Designing a minibinder against a bacterial thioesterase domain

The surface our binder covers is an exposed beta strand, with a helix beside one end and a loop bearing a phenylalanine near the other. It belongs to a bacterial thioesterase domain-containing protein.

Here is the target: MDLRVYYEYTDFGGVVYHSNYLNFCERARSELFFQKGLSPHNNDEFFVVRSATIDWIKPAVFGDLLEVKTKLIEKKSASIVMYQEILRNDEVIFKATFKLAFLKNFKPAKIPLEIFEILE

And here is our starting binder, 68 residues long: MHLLFERPEARLEAFQKGPGFYVVKFELIRQHGDGKTMEMELWIFPTEAEAEAKYAEALPELLAKLAN

Predicted structure:
């Protein structure tokens, strides 16, 4: 997933707020579903980030063209682990590992097999 | 219900997100020269009492991590 850095993501000096990298990652995960005409959230079924390890390596700035790469690295019955990188000019500037829990009616639930086909 | 412990590098928060949907969220940030890392964990409970108990359990664990 590619995106341009606009001022709405940045502080006064044009530097991307640390929280927005997480938003870029979430958009990239959701886009895996949207590109197939599906949604990551149905009524009572959705993923929540249960834990994360995050590394802000270098700052992104206004006007940067960024690429978000997303990889499913672990799957369990009710959770997944996704590894994401953000690149600028083929250089990794941010990386994160997210553990996501699948919820149905706000309780942990088994991930349907078709969802794994979307994420792989 | 809203419980909050906050420092520049750490946050522990307990709050109600909806009916029967109480959240406890832990965040810890570490500075490394030119960069920064974060770990985050989130717990979900059906009752306020369970969330308050988790907050009380997690706070000393966070304080211990800040000391190291």
């Amino acid at each position: 997933m590619d995106l341009r850095v606009y001022y709405e993501y940045t502080d006064f000096g044009g530097v991307v707020y640390h929280s927005n990298y997480l938003n870029f990652c979430e958009r990239a995960r959701s886009e895996l579903f949207f590109q197939k005409g599906l949604s990551p959230h149905n009524n009572d079924e959705f993923f929540v980030v249960r834990s994360a390890t995050i590394d802000w390596i270098k700052p992104a700035v206004f006007g940067d063209l960024l690429e978000v790469k997303t990889k499913l690295i672990e799957k369990k019955s009710a959770s997944i682990v996704m590894y994401q990188e953000i690149l600028r000019n083929d250089e990794v500037i941010f990386k994160a590992t997210f553990k996501l829990a699948f919820l149905k009616n706000f309780k942990p639930a088994k991930i349907p097999l078709e969802i794994f086909e979307i994420l792989e | 219900m809203h419980l909050l412990f906050e420092r520049p590098e750490a946050r522990l928060e307990a709050f109600q997100k909806g009916p029967g949907f109480y959240v406890v969220k832990f965040e810890l940030i570490r500075q490394h020269g030119d960069g920064k890392t974060m770990e985050m964990e989130l717990w979900i409970f059906p009752t306020e009492a369970e969330a308050e108990a988790k907050y009380a359990e997690a706070l000393p664990e966070l304080l211990a991590k800040l000391a190291n």

All structures and changes in binding here are computed, and none is confirmed by measurement.

The binder's fourth strand pairs with that exposed strand: its Lys36, Met38, Met40 and Leu42 make backbone hydrogen bonds to the target's Trp56, Ile54, Ala52 and Arg50, respectively. Every substitution is in the binder, and each variant is built on the running best.

1. We begin with proline 19 to arginine and lysine 36 to methionine. Pro19, in a loop, has no lasting contact, while Lys36 lies against target His18 and Trp56 and hydrogen-bonds to the histidine. Relative to the running best, predicted binding is essentially unchanged, so we keep the starting design. Arg19 finds no steady partner, and Met36 keeps the packing without the His18 bond, suggesting that bond is dispensable.

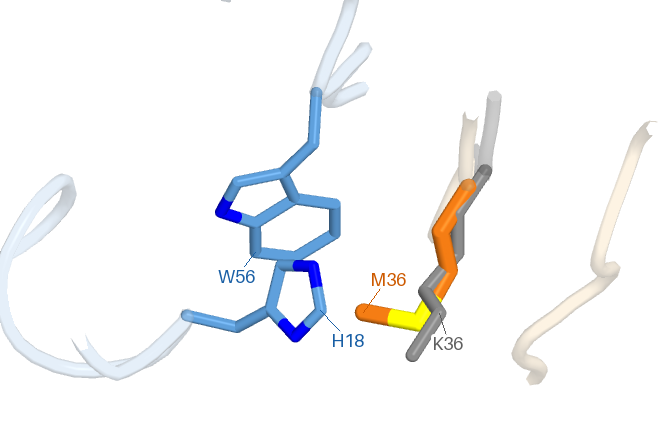
Lysine 36 to methionine, with the old side chain gray, the new one orange, and target His18 and Trp56 blue. Throughout, dashed lines are the polar contacts of just the one model drawn; the text goes by what most predictions agree on, which may be fewer bonds.

2. Let's talk about aspartate 34 to leucine and glycine 35 to isoleucine. These sit where a loop enters the fourth strand, grazing target Ile57 and Trp56, respectively. The pair hardly changes predicted binding and is set aside. Leu34 has no stable contact, while Ile35 meets target His18 and Trp56 and bonds to the histidine through its backbone. Binder Lys36 loses His18, however, so contacts may simply be traded.

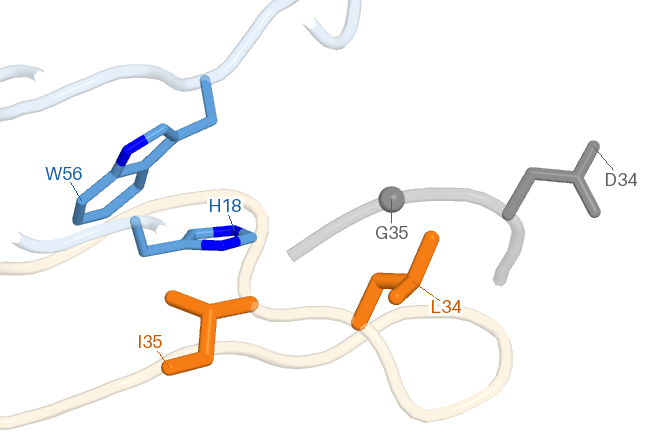
Glycine 35 to isoleucine and aspartate 34 to leucine near target His18 and Trp56, with the old binder overlaid on the new pose.

3. Next come phenylalanine 21 to tyrosine and lysine 36 to arginine. Phe21, on the third strand, rests on target Phe106, and Lys36 on target His18 and Trp56. This variant gives rough parity in predicted affinity and is not kept. Both new residues reproduce the old contacts, as we might expect from conservative substitutions.

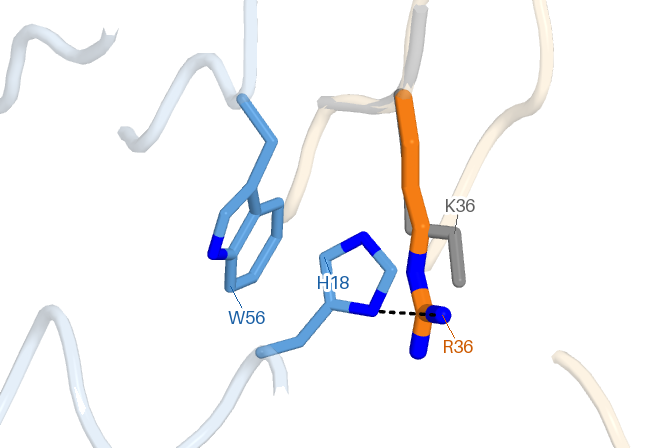
Lysine 36 to arginine, beside target His18 and Trp56.

4. Now take phenylalanine 21 to methionine and methionine 40 to glutamine. Phe21 touches target Phe106, while Met40 lies mid-strand against target Val49, Ser51 and Ala52. Engineered into the running best, these substitutions greatly loosen predicted binding, and we drop them. No reliable bound structure emerges. A polar amide may suit Met40's largely nonpolar surroundings poorly, but either substitution could be responsible.

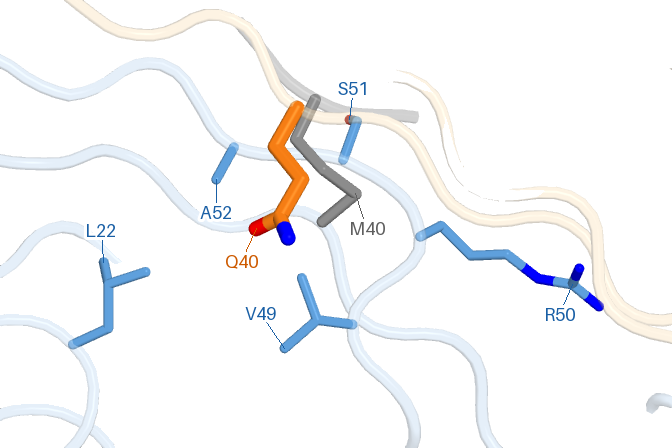
Methionine 40 to glutamine, with target Leu22, Val49, Ser51 and Ala52.

5. We turn to glutamate 39 to leucine and glutamate 41 to glutamine, on the fourth strand. Glu39 brushes target Ala52, and Glu41 rests on target Ser51. The binder bearing both is predicted to underperform the running best, which stands. Leu39 only grazes target Ala52 and Thr53, and Gln41 keeps the serine contact. The contacts don't explain the loss, though removing two negative charges near target Arg50 might.

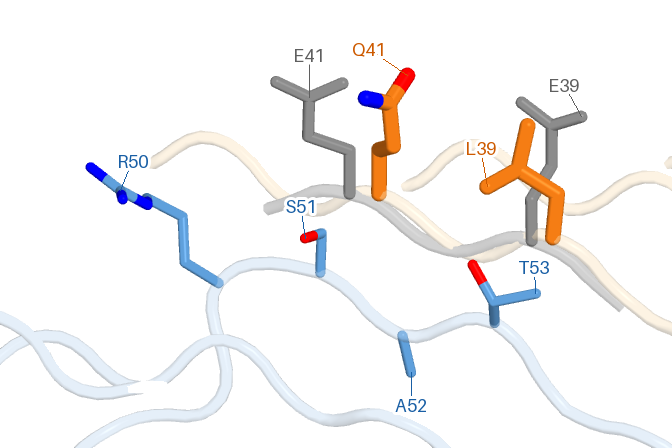
Glutamate 41 to glutamine and glutamate 39 to leucine, opposite target Arg50 through Thr53.

6. Here we have methionine 38 to leucine and glutamate 39 to isoleucine. Met38 nestles against target Ile54 and Trp56, while Glu39 skims target Ala52. Relative to the running best, predicted binding deteriorates, so neither stays. Leu38 keeps methionine's partners and Ile39 touches little. Binder Thr37 gains a hydrogen bond to target Asp55, but binder Met40 loses its packing against target Ala52. Perhaps branched side chains fit this stretch less well.

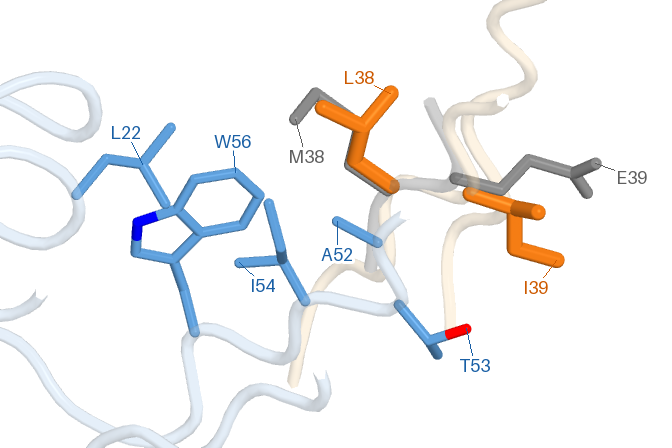
Methionine 38 to leucine and glutamate 39 to isoleucine, with target Ala52, Thr53, Ile54 and Trp56.

7. Let's talk about methionine 40 to histidine and leucine 42 to phenylalanine. Between them, the old residues cover target Val49 through Ala52. The pair badly hurts predicted binding and is discarded. The binder cannot be placed with confidence, so we can only guess that rigid rings crowd the paired strands, or that position 40 dislikes polarity.

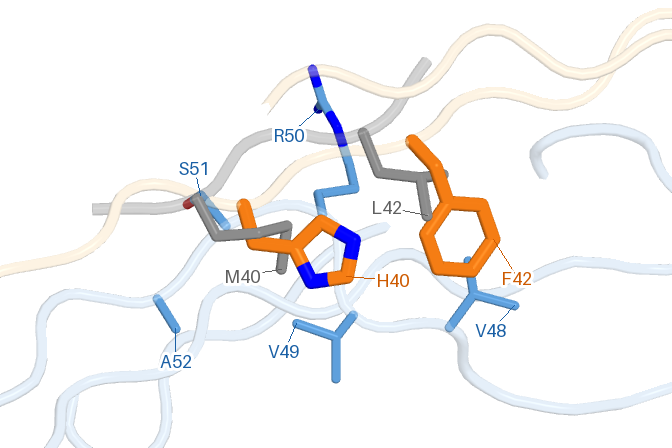
Methionine 40 to histidine and leucine 42 to phenylalanine, along target Val48 through Ala52.

8. Next are threonine 37 to leucine and methionine 38 to isoleucine. Thr37 leans on target Asp55, and Met38 on target Ile54 and Trp56. This variant gives a large loss in predicted affinity, and we leave it behind. Again there is no trustworthy complex to inspect. A greasy leucine beside aspartate, or branching close to the backbone at position 38, could be the cause.

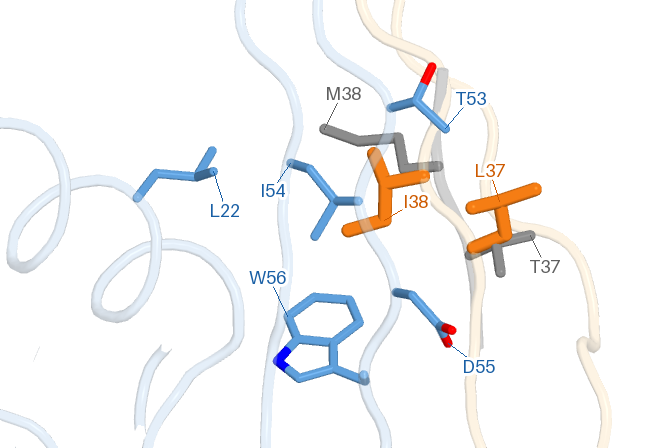
Methionine 38 to isoleucine and threonine 37 to leucine, with target Ile54, Asp55 and Trp56.

9. Now take proline 19 to arginine and leucine 42 to glutamine. Pro19 has no steady partner, and Leu42 lies against target Arg50. Engineered into the running best, the pair greatly tightens predicted binding, and both carry forward. Gln42 keeps the strand pairing, packs against target Val49 and hydrogen-bonds to its backbone. Binder Ile44 gains target Val48, while binder Met38 and Met40 lose some packing. Since Arg19 still makes no lasting contact, an amide satisfying the target's backbone is the likelier explanation, though it is not tested alone.

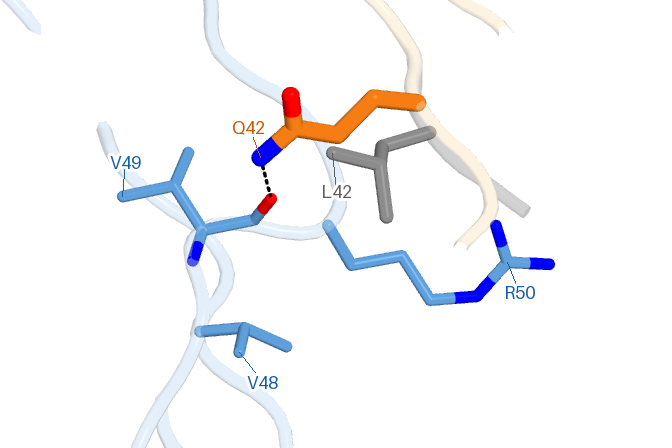
Leucine 42 to glutamine, beside target Val48, Val49 and Arg50.

10. We turn to glycine 20 to phenylalanine and lysine 36 to methionine. Gly20, on the third strand, scarcely reaches target Phe106, and Lys36 rests on target His18 and Trp56. The binder bearing both is predicted to outperform the running best, and replaces it. Phe20 packs against target Phe46 and Phe106, Met36 keeps lysine's contacts, and binder Glu39 gains a hydrogen bond to target Thr53. Met36 appeared earlier in a neutral variant, so the added aromatic packing plausibly matters more.

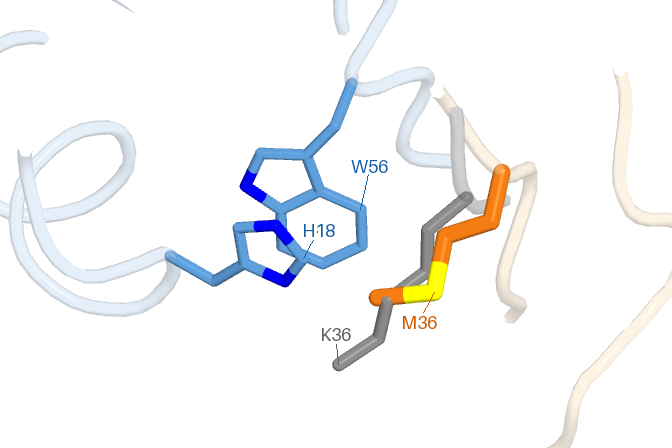
Lysine 36 to methionine, against target His18 and Trp56.

11. Here we have phenylalanine 20 to proline and glutamate 41 to phenylalanine. Phe20 contacts both target phenylalanines, while Glu41 now just brushes target Arg50 and Ser51. Relative to the running best, predicted binding deteriorates, and we keep neither. Phe41 settles against the serine, but Pro20 has no stable contact, and binder Glu39 loses target Thr53. Lost aromatic packing probably contributes, and proline may also disturb the strand.

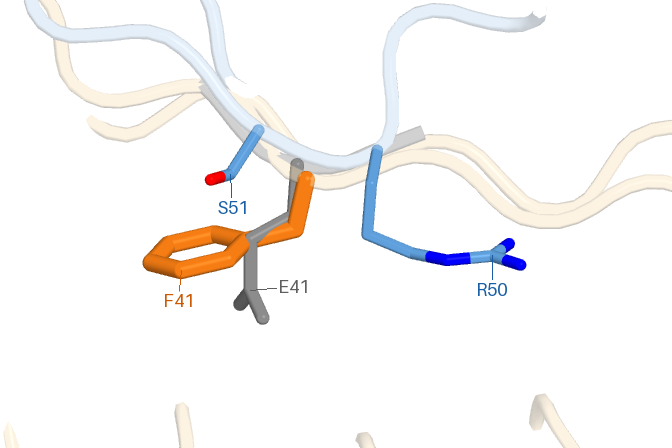
Glutamate 41 to phenylalanine, near target Arg50 and Ser51.

12. Let's talk about threonine 37 to tyrosine and glutamate 41 to tyrosine. Thr37 now hydrogen-bonds to target Asp55, and Glu41 skims target Arg50 and Ser51. The pair hurts predicted binding and is dropped. Tyr37 lies over target Thr53 and Asp55, and Tyr41 over target Ser51. The hydrogen bond to the aspartate disappears, as does binder Glu39's to the threonine, and the new packing apparently fails to compensate.

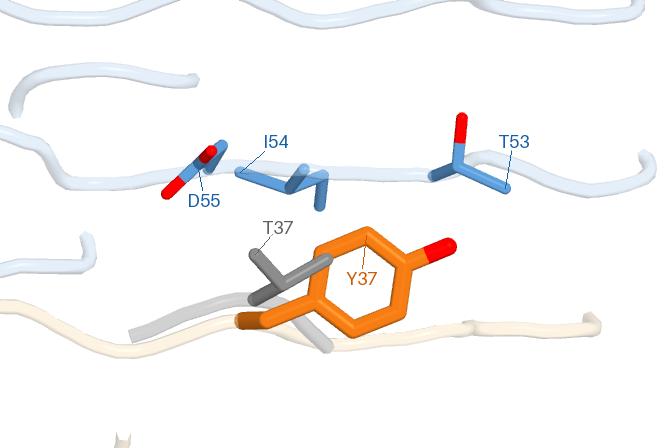
Threonine 37 to tyrosine, opposite target Thr53, Ile54 and Asp55.

13. Next come glutamate 39 to arginine and isoleucine 44 to proline. Glu39 hydrogen-bonds to target Thr53, while Ile44, late in the fourth strand, touches target Phe46, Val48 and Phe106. This variant gives a gain in predicted affinity and becomes the running best. Arg39 bonds to both target Ser51 and Thr53, Pro44 retains target Val48 and Phe106, and binder Gln42 adds a backbone hydrogen bond to target Arg50. Arginine's reach or proline's rigidity may help, but we cannot separate them.

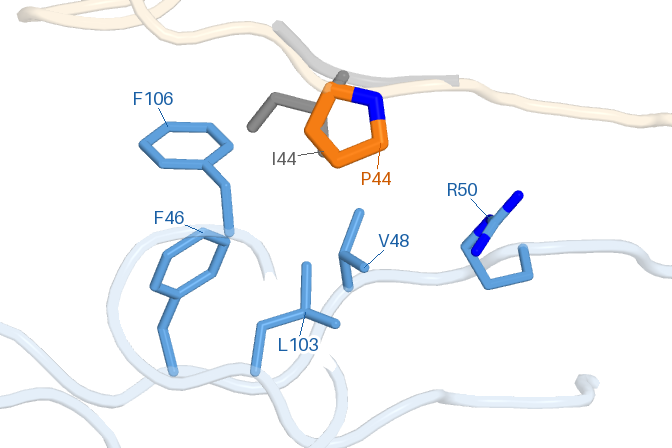
Isoleucine 44 to proline, among target Phe46, Val48 and Phe106.

14. Now take phenylalanine 20 to glycine and histidine 32 to tyrosine, both on the third strand. Phe20 sits against target Phe46 and Phe106, and His32 grazes target Asp55 and Trp56. Engineered into the running best, they loosen predicted binding, so neither stays. Tyr32 hydrogen-bonds to the aspartate, but binder Thr37 stops doing so, and Gly20 hardly reaches the target. This again suggests that the ring at position 20 matters.

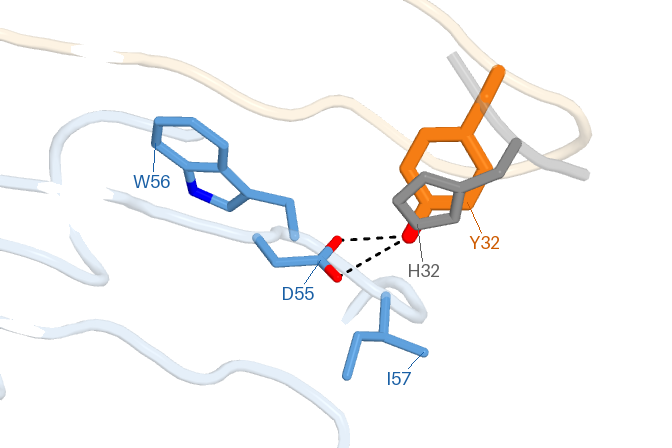
Histidine 32 to tyrosine, near target Asp55, Trp56 and Ile57.

15. We turn to methionine 36 to arginine and arginine 39 to tyrosine. Met36 rests on target His18 and Trp56, and Arg39 bonds to target Ser51 and Thr53. The binder bearing both is predicted to perform much like the running best, which we retain. Arg36 trades packing against the tryptophan for a hydrogen bond to the histidine. Tyr39 gives up arginine's bonds but packs against target Ser51 and Ala52. These exchanges may roughly balance.

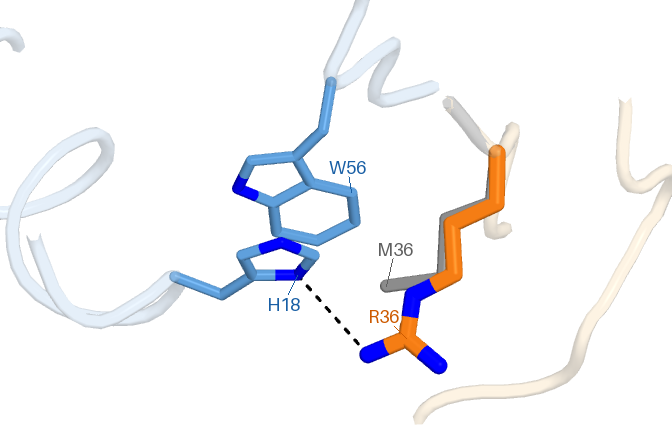
Methionine 36 to arginine, beside target His18 and Trp56.

16. Here we have arginine 39 to threonine and phenylalanine 45 to valine. Arg39 bridges target Ser51 and Thr53, while Phe45, at the strand's end, brushes target Phe106. Relative to the running best, predicted binding deteriorates, and both are dropped. The new residues only graze the target, and binder Met40 loses its packing against target Ile54. Threonine seems too short to replace arginine's contacts, though Val45 may contribute.

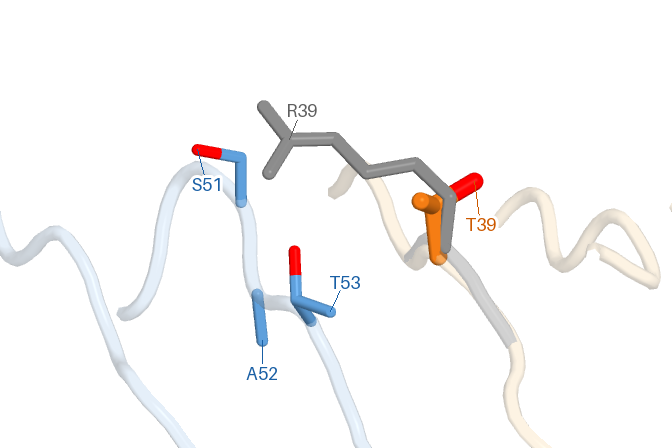
Arginine 39 to threonine, opposite target Ser51, Ala52 and Thr53.

The best design overall is variant 13, predicted to bind far better than the start. It carries Arg19, Phe20, Met36, Arg39, Gln42 and Pro44.

Its sequence is: MHLLFERPEARLEAFQKGRFFYVVKFELIRQHGDGMTMRMEQWPFPTEAEAEAKYAEALPELLAKLAN

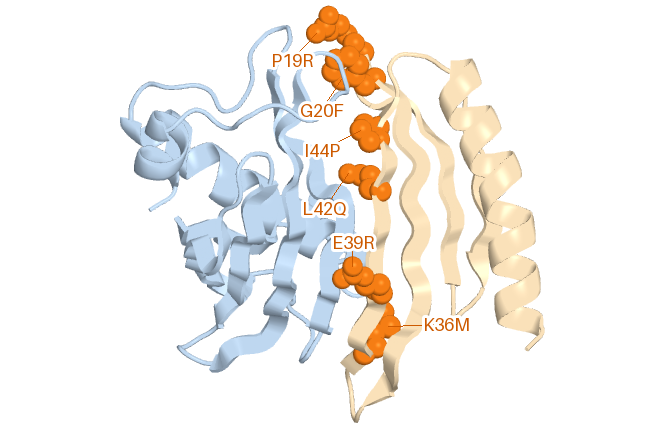
The final complex, with the target pale blue, the binder pale orange, and side chains that differ from the start as orange spheres.

So what does this target want? The predictions favor a strand paired through binder positions 36, 38, 40 and 42, with flexible methionines at 38 and 40 and a glutamine at 42 that reaches the target's backbone. Between these, they favor threonine at 37, bonding to target Asp55, and a long side chain at 39, such as arginine, that reaches target Ser51. They also favor covering the target's nonpolar Phe46, Val48 and Phe106, here with an aromatic ring at 20 and proline at 44. Position 36 accepts lysine, methionine or arginine.

Because the substitutions come in pairs, the warnings are tentative. The predictions disfavor branching at 38, polar residues at 40, bulky replacements at 37, leucine, isoleucine or threonine at 39, and giving up either Glu41 or the ring at 20.